# An antibody Fv against a Bacillales histidine phosphatase family protein

The binder covers a patch made of a helix and the loop that follows it, together with a neighbouring helix and loop. This surface mixes hydrophobic side chains with polar groups and exposed backbone. The target is a histidine phosphatase family protein from Bacillales, possibly a single domain of it.

Target sequence: MSENDLIVVSPTRRTLQTAFIWSNDIQCEKIISPMVSPRLFPQKTEGHTLPCDEIMGIEKIGNEFSTFILDQHSPTDLWTKGINTMPDQEFRILVERLLSCCKQRSKDKVYIVSHDGTITSYRQLISNLSFSREDFLIEGGWVNVQY

Starting Fv: VH: QVQLQESGPGLVAPSQSLSITCTVSGFSLTRQEVNWVRQPPGKGLEWLGMIYNNGNTAYNSALKSRLSISKDNSKSQVFLKMNSLHTDDTARYYCARQFLWGLGYWGQGTTVTVSS VL: DIVLTQSPASLSASVGETVTITCRASGNIYYRLAWYQQKQGKSPQLLVYYASYLRDGVPSRFSGSGSGTQYSLKINSLQPDDFGSYYCQHGGPPSTFGGGTKLEIK

The predicted pose of the binder on its target:
Amino acid sequence: MSENDLIVVSPTRRTLQTAFIWSNDIQCEKIISPMVSPRLFPQKTEGHTLPCDEIMGIEKIGNEFSTFILDQHSPTDLWTKGINTMPDQEFRILVERLLSCCKQRSKDKVYIVSHDGTITSYRQLISNLSFSREDFLIEGGWVNVQY
Amino acid sequence: QVQLQESGPGLVAPSQSLSITCTVSGFSLTRQEVNWVRQPPGKGLEWLGMIYNNGNTAYNSALKSRLSISKDNSKSQVFLKMNSLHTDDTARYYCARQFLWGLGYWGQGTTVTVSS
Amino acid sequence: DIVLTQSPASLSASVGETVTITCRASGNIYYRLAWYQQKQGKSPQLLVYYASYLRDGVPSRFSGSGSGTQYSLKINSLQPDDFGSYYCQHGGPPSTFGGGTKLEIK
């Protein structure tokens, strides 16, 4: 990972701490975006987020992760509601917006620090393949994709 | 609770150097960034520079040649040094902790007068 | 370095009125703009960060808005406690402050 890379991180404590530790020695841009926050997979219209996967309030983020950049392209209500049960069509539109914004930044690589359901949802949209919970990465796992 | 407190010399002669210490509590300097800001009497705020959690620094371009910011993480202290003082450097000097590219917590400031 | 042009430099208004202070940047600052209130003899206090987010404990009659090079702070229903100086700040780095606005209550 280099200074010309980009980190896009979910606004949860665990993912923010991971991004902080991983980038501590490198001055790369770190964007916090609710568009990569926890999402149920397979998608449900109703479901509960574990307490450790709750979106941190922006004031707490400011107190603990003060040099991250807030994503200004996300609808404001996503910072409280998230994408957990967002309908697939709305979610697709947001994913395309996020990926387009990342391309416009002219960075070498984009690292998405997120959650199993969310990562799998992104992989499914980017590849146009069908995925299941068996495709979840192990904790700390990663996958390289082209978009 | 986050607190910052500046300690400086009060009166300094022109051409000498200024050293101010910011002592912090309620957060770790390995996690958070600290900025320096000054305010001449009756005038506005002027950003001087900052030190990142990893020790990297950034400075006001107009003052960069005269400024040095350093820290001691274990003592919870940040240091501002300014060389070649002028009477125009008379100001209240603040340290402040970063908060999402704003300054969320401020010390009370310490007044430095540059006079012969 | 980004230059912030803050206007007006001074403003008088009555209790209950609404006022707007503006901050124009010399280049796009991508919402990295904060607003501060400073009362006489006190340290500045952060009101608004990232252009539009209200700091906890700040009354909802304060609001920030803007994008690109133009940003504003609006104070609805002015109260006697609102008088003082107001500053905008670009987070940088390098960071810069606007020239300030003195708000005097008539």
């Amino acid at each position: 990972m280099s200074e010309n890379d980009l980190i896009v991180v979910s606004p949860t404590r665990r993912t923010l701490q991971t991004a902080f530790i991983w980038s501590n020695d490198i001055q790369c841009e770190k964007i916090i975006s609710p568009m990569v926050s926890p999402r149920l997979f397979p998608q449900k219209t109703e479901g509960h987020t574990l307490p450790c996967d709750e979106i941190m309030g922006i004031e707490k983020i400011g107190n603990e992760f003060s040099t991250f950049i807030l994503d200004q392209h996300s609808p404001t209500d996503l910072w409280t509601k998230g994408i957990n049960t967002m309908p697939d069509q709305e979610f697709r539109i947001l994913v395309e917006r996020l990926l387009s914004c990342c391309k416009q930044r002219s960075k070498d690589k984009v690292y998405i620090v997120s959650h199993d359901g969310t990562i799998t949802s992104y992989r499914q949209l980017i590849s146009n393949l069908s995925f299941s919970r068996e495709d979840f990465l192990i904790e700390g796992g990663w996958v390289n994709v082209q978009y | 609770q986050v607190q910052l407190q500046e300690s400086g010399p009060g009166l300094v002669a022109p051409s000498q150097s200024l050293s101010i210490t910011c002592t912090v509590s309620g957060f770790s300097l390995t996690r958070q960034e600290v900025n320096w800001v000054r305010q001449p009497p009756g005038k506005g705020l002027e950003w001087l520079g900052m030190i990142y959690n990893n020790g990297n620094t950034a400075y006001n371009s107009a003052l960069k040649s005269r400024l040095s910011i350093s820290k001691d993480n274990s003592k919870s202290q940040v240091f501002l040094k300014m060389n070649s003082l002028h009477t125009d450097d008379t100001a209240r000097y603040y340290c402040a902790r970063q908060f999402l590219w704003g300054l969320g917590y401020w010390g009370q400031g310490t007044t430095v007068t540059v006079s012969s | 370095d980004i230059v912030l042009t803050q206007s007006p430099a001074s403003l008088s208004a009555s209790v209950g009125e609404t006022v707007t202070i503006t901050c124009r940047a010399s280049g796009n600052i991508y919402y990295r703009l904060a607003w501060y209130q400073q009362k006489q003899g006190k340290s500045p206090q952060l009101l608004v960060y990232y252009a539009s987010y209200l700091r906890d404990g700040v009354p909802s009659r304060f609001s920030g808005s803007g994008s690109g090079t133009q940003y504003s702070l609006k104070i609805n229903s002015l109260q006697p406690d609102d008088f003082g100086s107001y500053y905008c700040q670009h987070g940088g780095p390098p960071s810069t402050f606007g020239g300030g606005t003195k708000l005097e209550i008539k």

All structures and binding effects here are computed, not measured. Binder residues are marked HC (heavy chain) or LC (light chain) and numbered sequentially along each chain; unmarked residues belong to the target. Each variant is built on and compared with the reference, the best design so far.

## HC R31Y and LC Y31W

HC R31 in CDR-H1 rests against F20, and LC Y31 in CDR-L1 against Q72. Our calculations indicate that this pair of replacements strongly disfavors complex formation. No reliable pose emerges. The new rings may fit poorly, but the two effects cannot be separated.

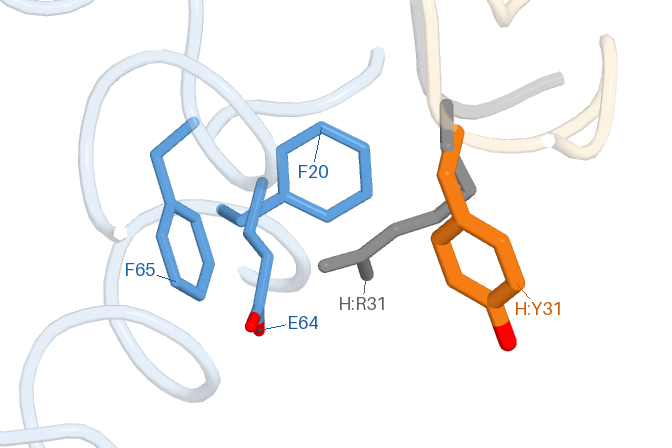
HC R31Y near F20, E64 and F65, with the old side chain gray, the new one orange and target residues blue. These views use one predicted model apiece and draw its polar contacts as dashes; the text goes by what most predictions agree on, which may be fewer bonds.

## LC R55D and LC D56H

In CDR-L2, LC R55 forms a salt bridge with E59. LC D56 hydrogen-bonds to E59 through its backbone, despite their like charges. Our model suggests that these replacements severely hinder recognition. The binder's placement becomes uncertain. Turning a salt bridge into a repulsion is a plausible cause, though LC D56H may contribute.

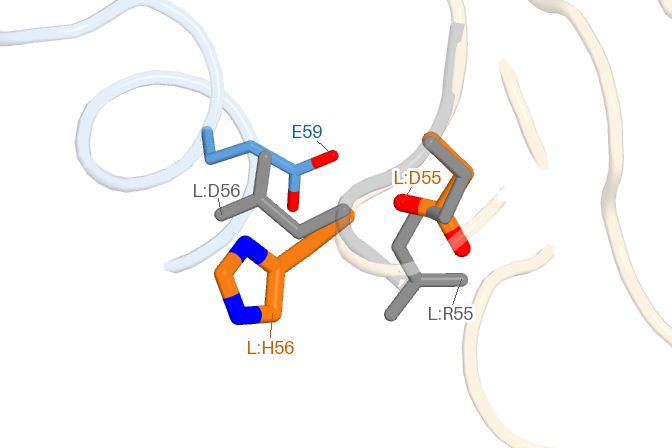
LC R55D and LC D56H beside E59, overlaid on the reference pose.

## HC F99L and HC L100Q

In CDR-H3, HC F99 lies across E59, G62 and N63, while HC L100 contacts G62 and L70. Carrying both replacements, the binder is predicted to attach far less firmly. It finds no dependable orientation. Glycine leaves the helix surface open to close packing, which a smaller or more polar side chain may fail to supply.

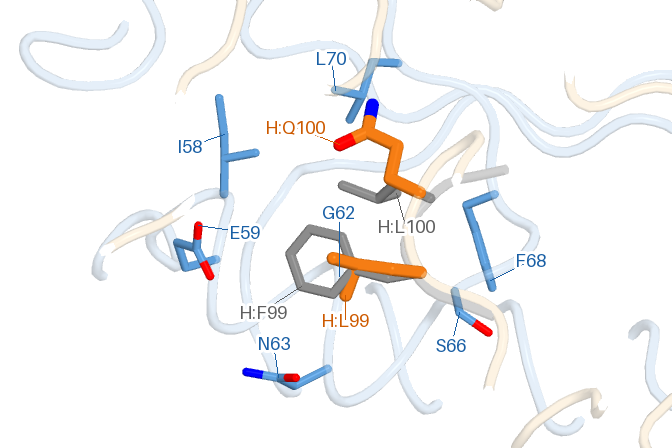
HC F99L and HC L100Q near E59, G62, N63 and L70, overlaid on the reference pose.

## HC L100Q

Here only HC L100, the leucine against G62 and L70, changes. With glutamine, the binder likely ranks far below the reference. The pose is again unresolved, so this replacement alone could account for the previous result. A polar amide probably suits this hydrophobic spot poorly.

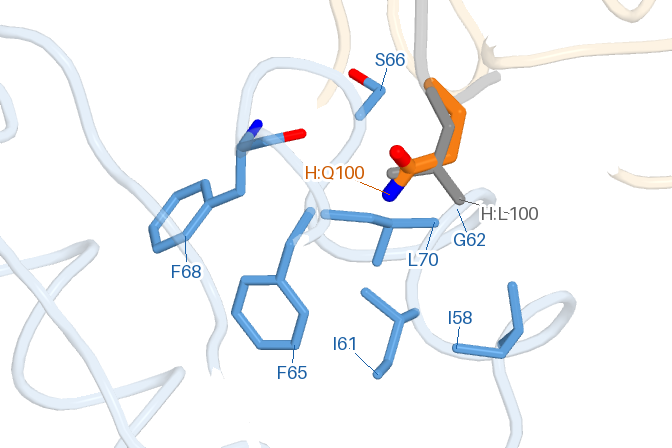
HC L100Q among I61, G62 and L70.

## HC E33S and LC Y50F

HC E33 in CDR-H1 hydrogen-bonds to S66 and leans on T67. LC Y50 in CDR-L2 contacts L70 and hydrogen-bonds to its backbone. The calculations show the pair strongly disfavoring the complex. No convincing arrangement appears. Both replacements remove a hydrogen-bonding group, but neither loss is established as the cause.

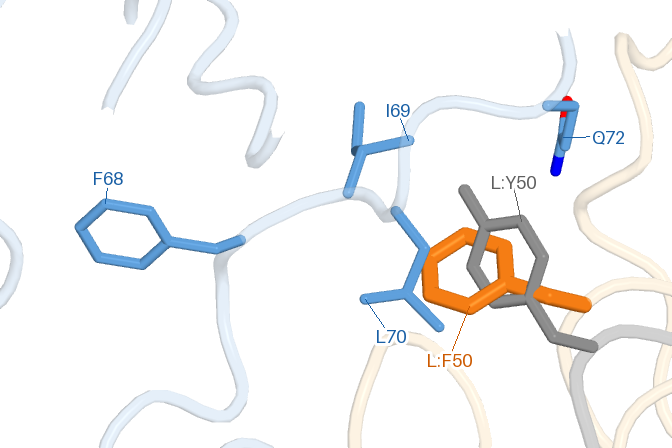
LC Y50F beside I69, L70 and Q72.

## HC Y52R and LC R55A

HC Y52 in CDR-H2 only grazes Q27, whereas LC R55 pairs with E59. Our model suggests that this combination greatly impairs recognition. The complex has no well-defined geometry. Alanine cannot form the salt bridge, making it the likelier culprit, although it is not tested alone.

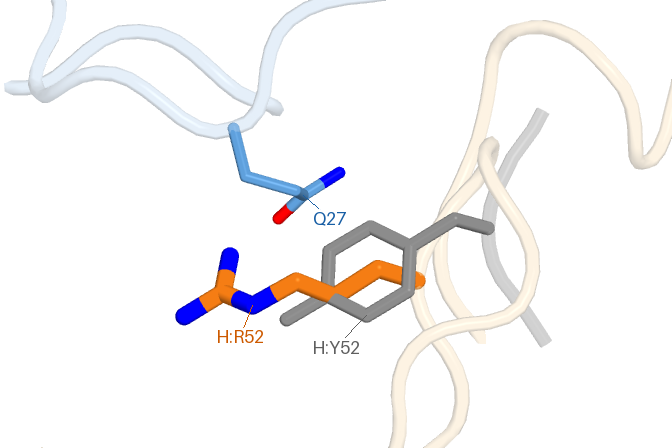
HC Y52R next to Q27.

## HC L100V

Valine replaces the leucine that meets G62 and L70. Carrying HC L100V, the binder is expected to hold the target much less firmly. The model cannot place it with confidence. Valine is hydrophobic but shorter and branched nearer the backbone. Taken with glutamine, this suggests that both shape and nonpolar character matter here.

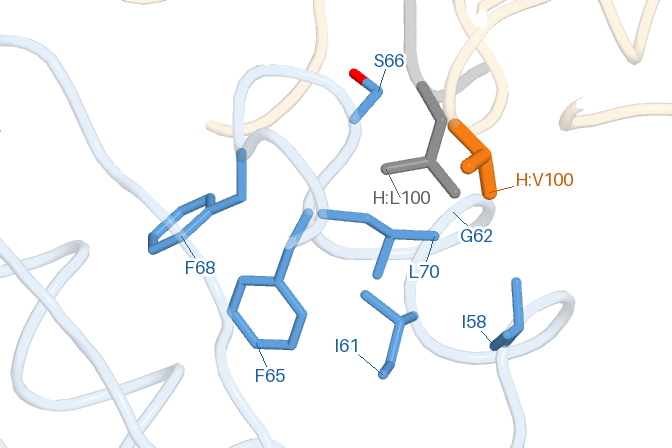
HC L100V among I58, G62 and L70.

## HC Y105N and LC Y53S

HC Y105 in CDR-H3 lies against N63 and hydrogen-bonds to it, and LC Y53 in CDR-L2 covers I58. With these replacements, the binder likely falls far below the reference. No trustworthy pose results. Removing two rings probably strips packing from the helix, with each one's share unknown.

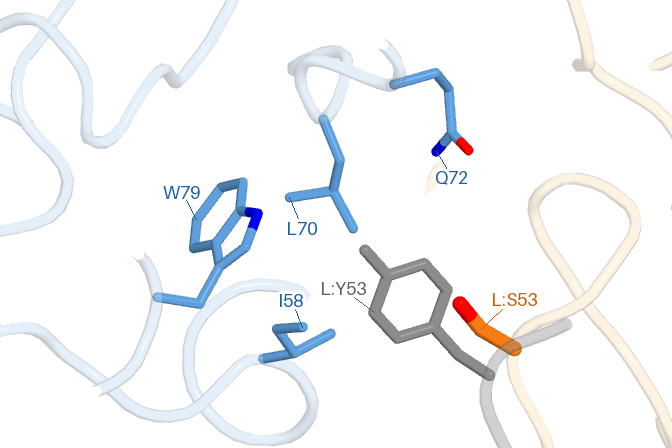
LC Y53S near I58, L70 and W79.

## HC Y52R and LC Y50L

HC Y52 brushes Q27, and LC Y50 both contacts L70 and bonds to its backbone. Our calculations indicate that this pair is roughly neutral toward complex formation.

HC R52 has no lasting contact. LC L50 nestles against I69 and L70, and its backbone hydrogen-bonds to Q72. New hydrogen bonds link LC S52 to Q72 and LC Y53 to the D71 backbone, while HC R31 and HC E33 lose their contacts. Gains and losses may cancel. The LC Y50 hydroxyl appears dispensable in this setting, and the tolerance of HC Y52R points further toward LC R55A in the earlier pairing.

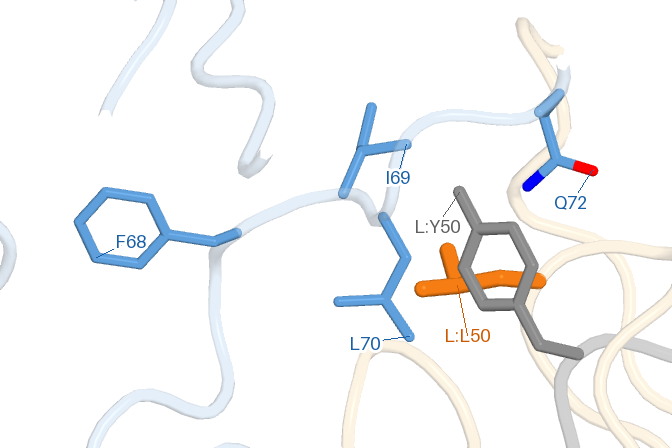
LC Y50L beside I69, L70 and Q72.

## LC R32S

LC R32 in CDR-L1 makes only glancing contact with I69. Our model suggests that serine here sharply hinders recognition. The binding mode becomes uncertain, which so slight a contact does not explain.

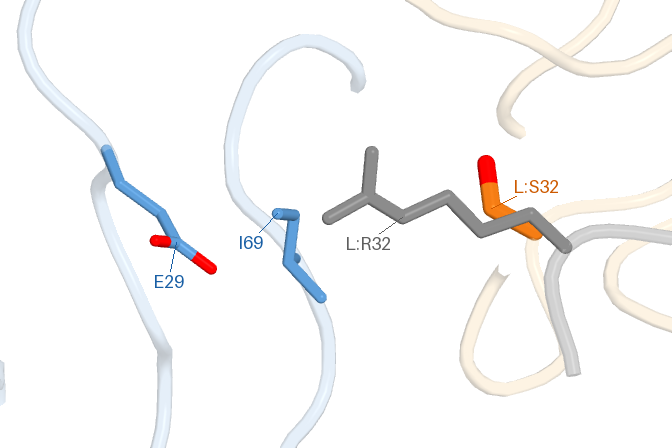
LC R32S near E29 and I69.

## HC N56R and LC S52Y

HC N56 in CDR-H2 just reaches Q27, and LC S52 in CDR-L2 has no stable contact. Carrying these replacements, the binder is predicted to attach more firmly, and this variant becomes the reference.

HC R56 forms a salt bridge with E3 and lies along Q27, while LC Y52 stays unengaged. Arginine's length and positive charge plausibly extend the interface, though its effect is not isolated.

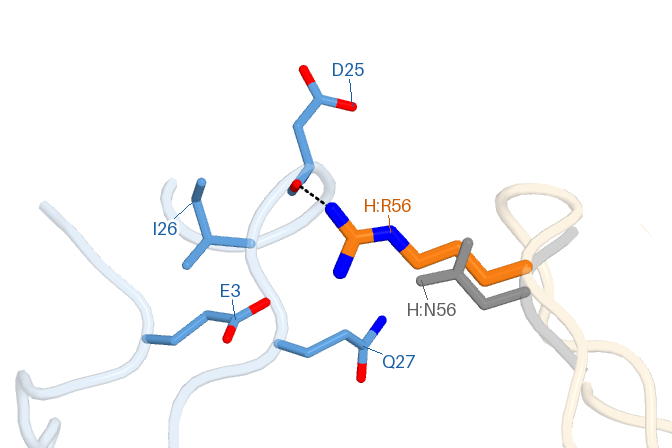
HC N56R near E3, D25 and Q27.

## LC R32F

Phenylalanine replaces the arginine that skims I69. With LC R32F, the binder likely ranks far below the reference. No settled pose is found. Since both a small polar residue and a large aromatic one fare badly, arginine may supply useful charge or loop support that the contacts do not reveal.

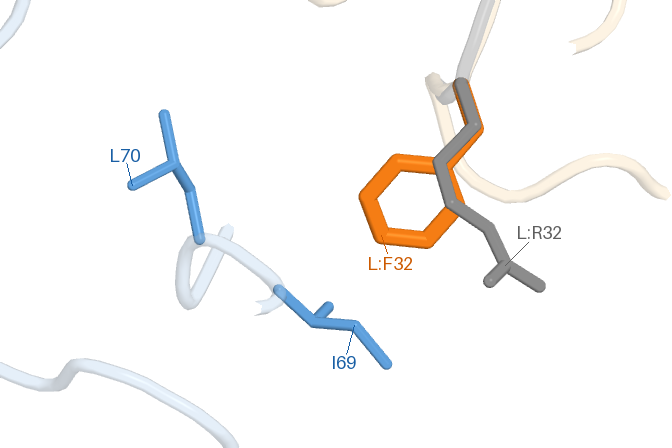
LC R32F near I69 and L70, overlaid on the reference pose.

## HC Q32L and LC Y30D

HC Q32 in CDR-H1 hydrogen-bonds to S66 and the N63 backbone. LC Y30 in CDR-L1 has no persistent contact. The calculations indicate that the pair favors complex formation, and both replacements enter the reference.

HC L32 sits against N63 and E64, and LC D30 grazes H73. HC Y105 gains packing on N63, while HC R97 loses its bond to that residue's backbone. Nonpolar packing may serve better here than hydrogen bonds that compete with water, but either replacement could be responsible.

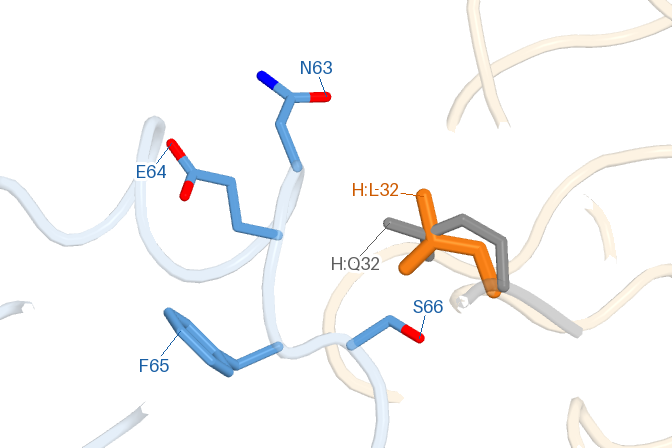
HC Q32L beside N63, E64 and S66.

## HC Q98G

HC Q98 in CDR-H3 presses against S66. Our model suggests that glycine here enhances recognition, and the variant becomes the reference.

HC G98 only brushes G62 and S66. HC Y52 gains contact with T67, and LC Y53 loses contact with L70. Removing the side chain may relieve crowding or let CDR-H3 settle into a better shape.

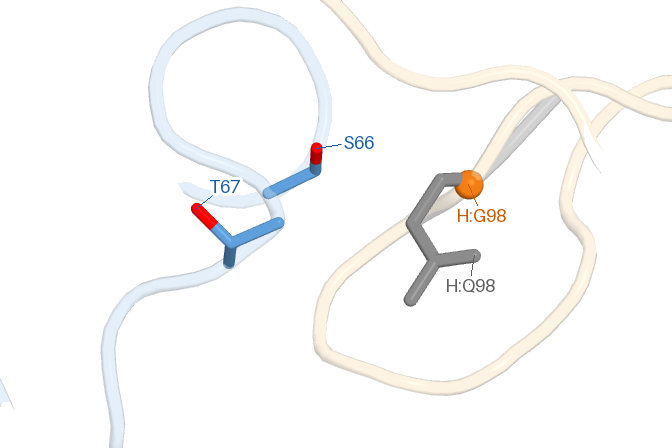
HC Q98G beside S66 and T67.

## HC E33I and LC D56G

HC E33 bonds to S66 and contacts T67. LC D56 lies against the like-charged E59 and bonds to it through its backbone. Carrying both replacements, the binder is predicted to attach about as firmly, so the reference stays.

HC I33 rests on S66, and LC G56 keeps the backbone bond. HC R31 gains a backbone bond to S66, and HC L32 adds packing on N63 and F65. However, HC L100 and HC W101 lose their backbone bonds with S66, and LC Y49 loses its bond to E59. These losses may offset any relief of charge repulsion.

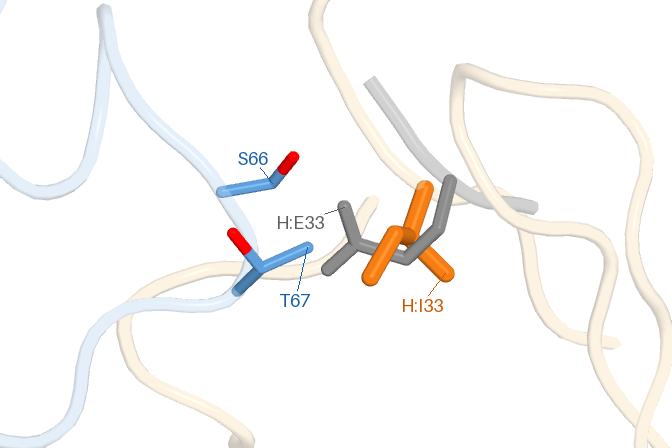
HC E33I beside S66 and T67.

## What this target wants from a binder

The best design carries HC Q32L, HC N56R, HC Q98G, LC Y30D and LC S52Y. It is predicted to rank far above the start, with moderate confidence in its interface.

Final Fv: VH: QVQLQESGPGLVAPSQSLSITCTVSGFSLTRLEVNWVRQPPGKGLEWLGMIYNNGRTAYNSALKSRLSISKDNSKSQVFLKMNSLHTDDTARYYCARGFLWGLGYWGQGTTVTVSS VL: DIVLTQSPASLSASVGETVTITCRASGNIDYRLAWYQQKQGKSPQLLVYYAYYLRDGVPSRFSGSGSGTQYSLKINSLQPDDFGSYYCQHGGPPSTFGGGTKLEIK

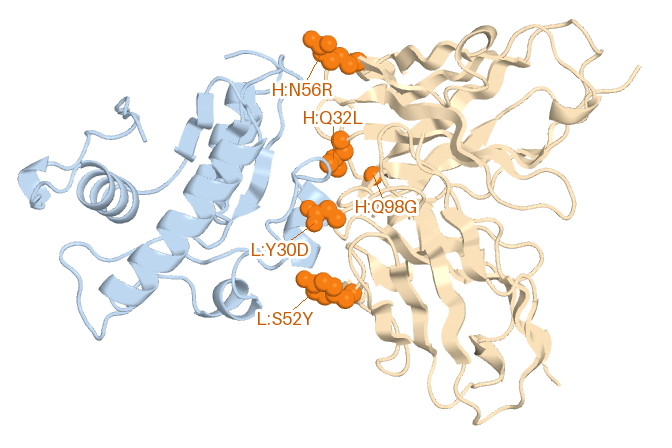
The whole final complex, with the target pale blue, the binder pale orange and changed side chains as orange spheres.

The predictions favor a closely fitted CDR-H3: leucine at HC 100 against I61, G62 and L70, and glycine at HC 98. HC F99 covers the helix, HC R97 and HC Y105 hydrogen-bond to N63, and HC L100 and HC W101 pair with the S66 backbone. Tyrosines at LC 49 and LC 53 cover I58.

Around this core, the predictions favor arginines facing acidic residues, at LC 55 for E59 and HC 56 for E3, and leucine at HC 32 against E64. These preferences rest on paired replacements and are less certain. HC 33, HC 52, LC 50 and LC 56 tolerate some changes in combination.

The predictions argue against a shorter or polar residue at HC 100, losing the charge at LC 55, and removing the HC 105 and LC 53 rings together. They also favor keeping LC R32, despite its faint contact with the target.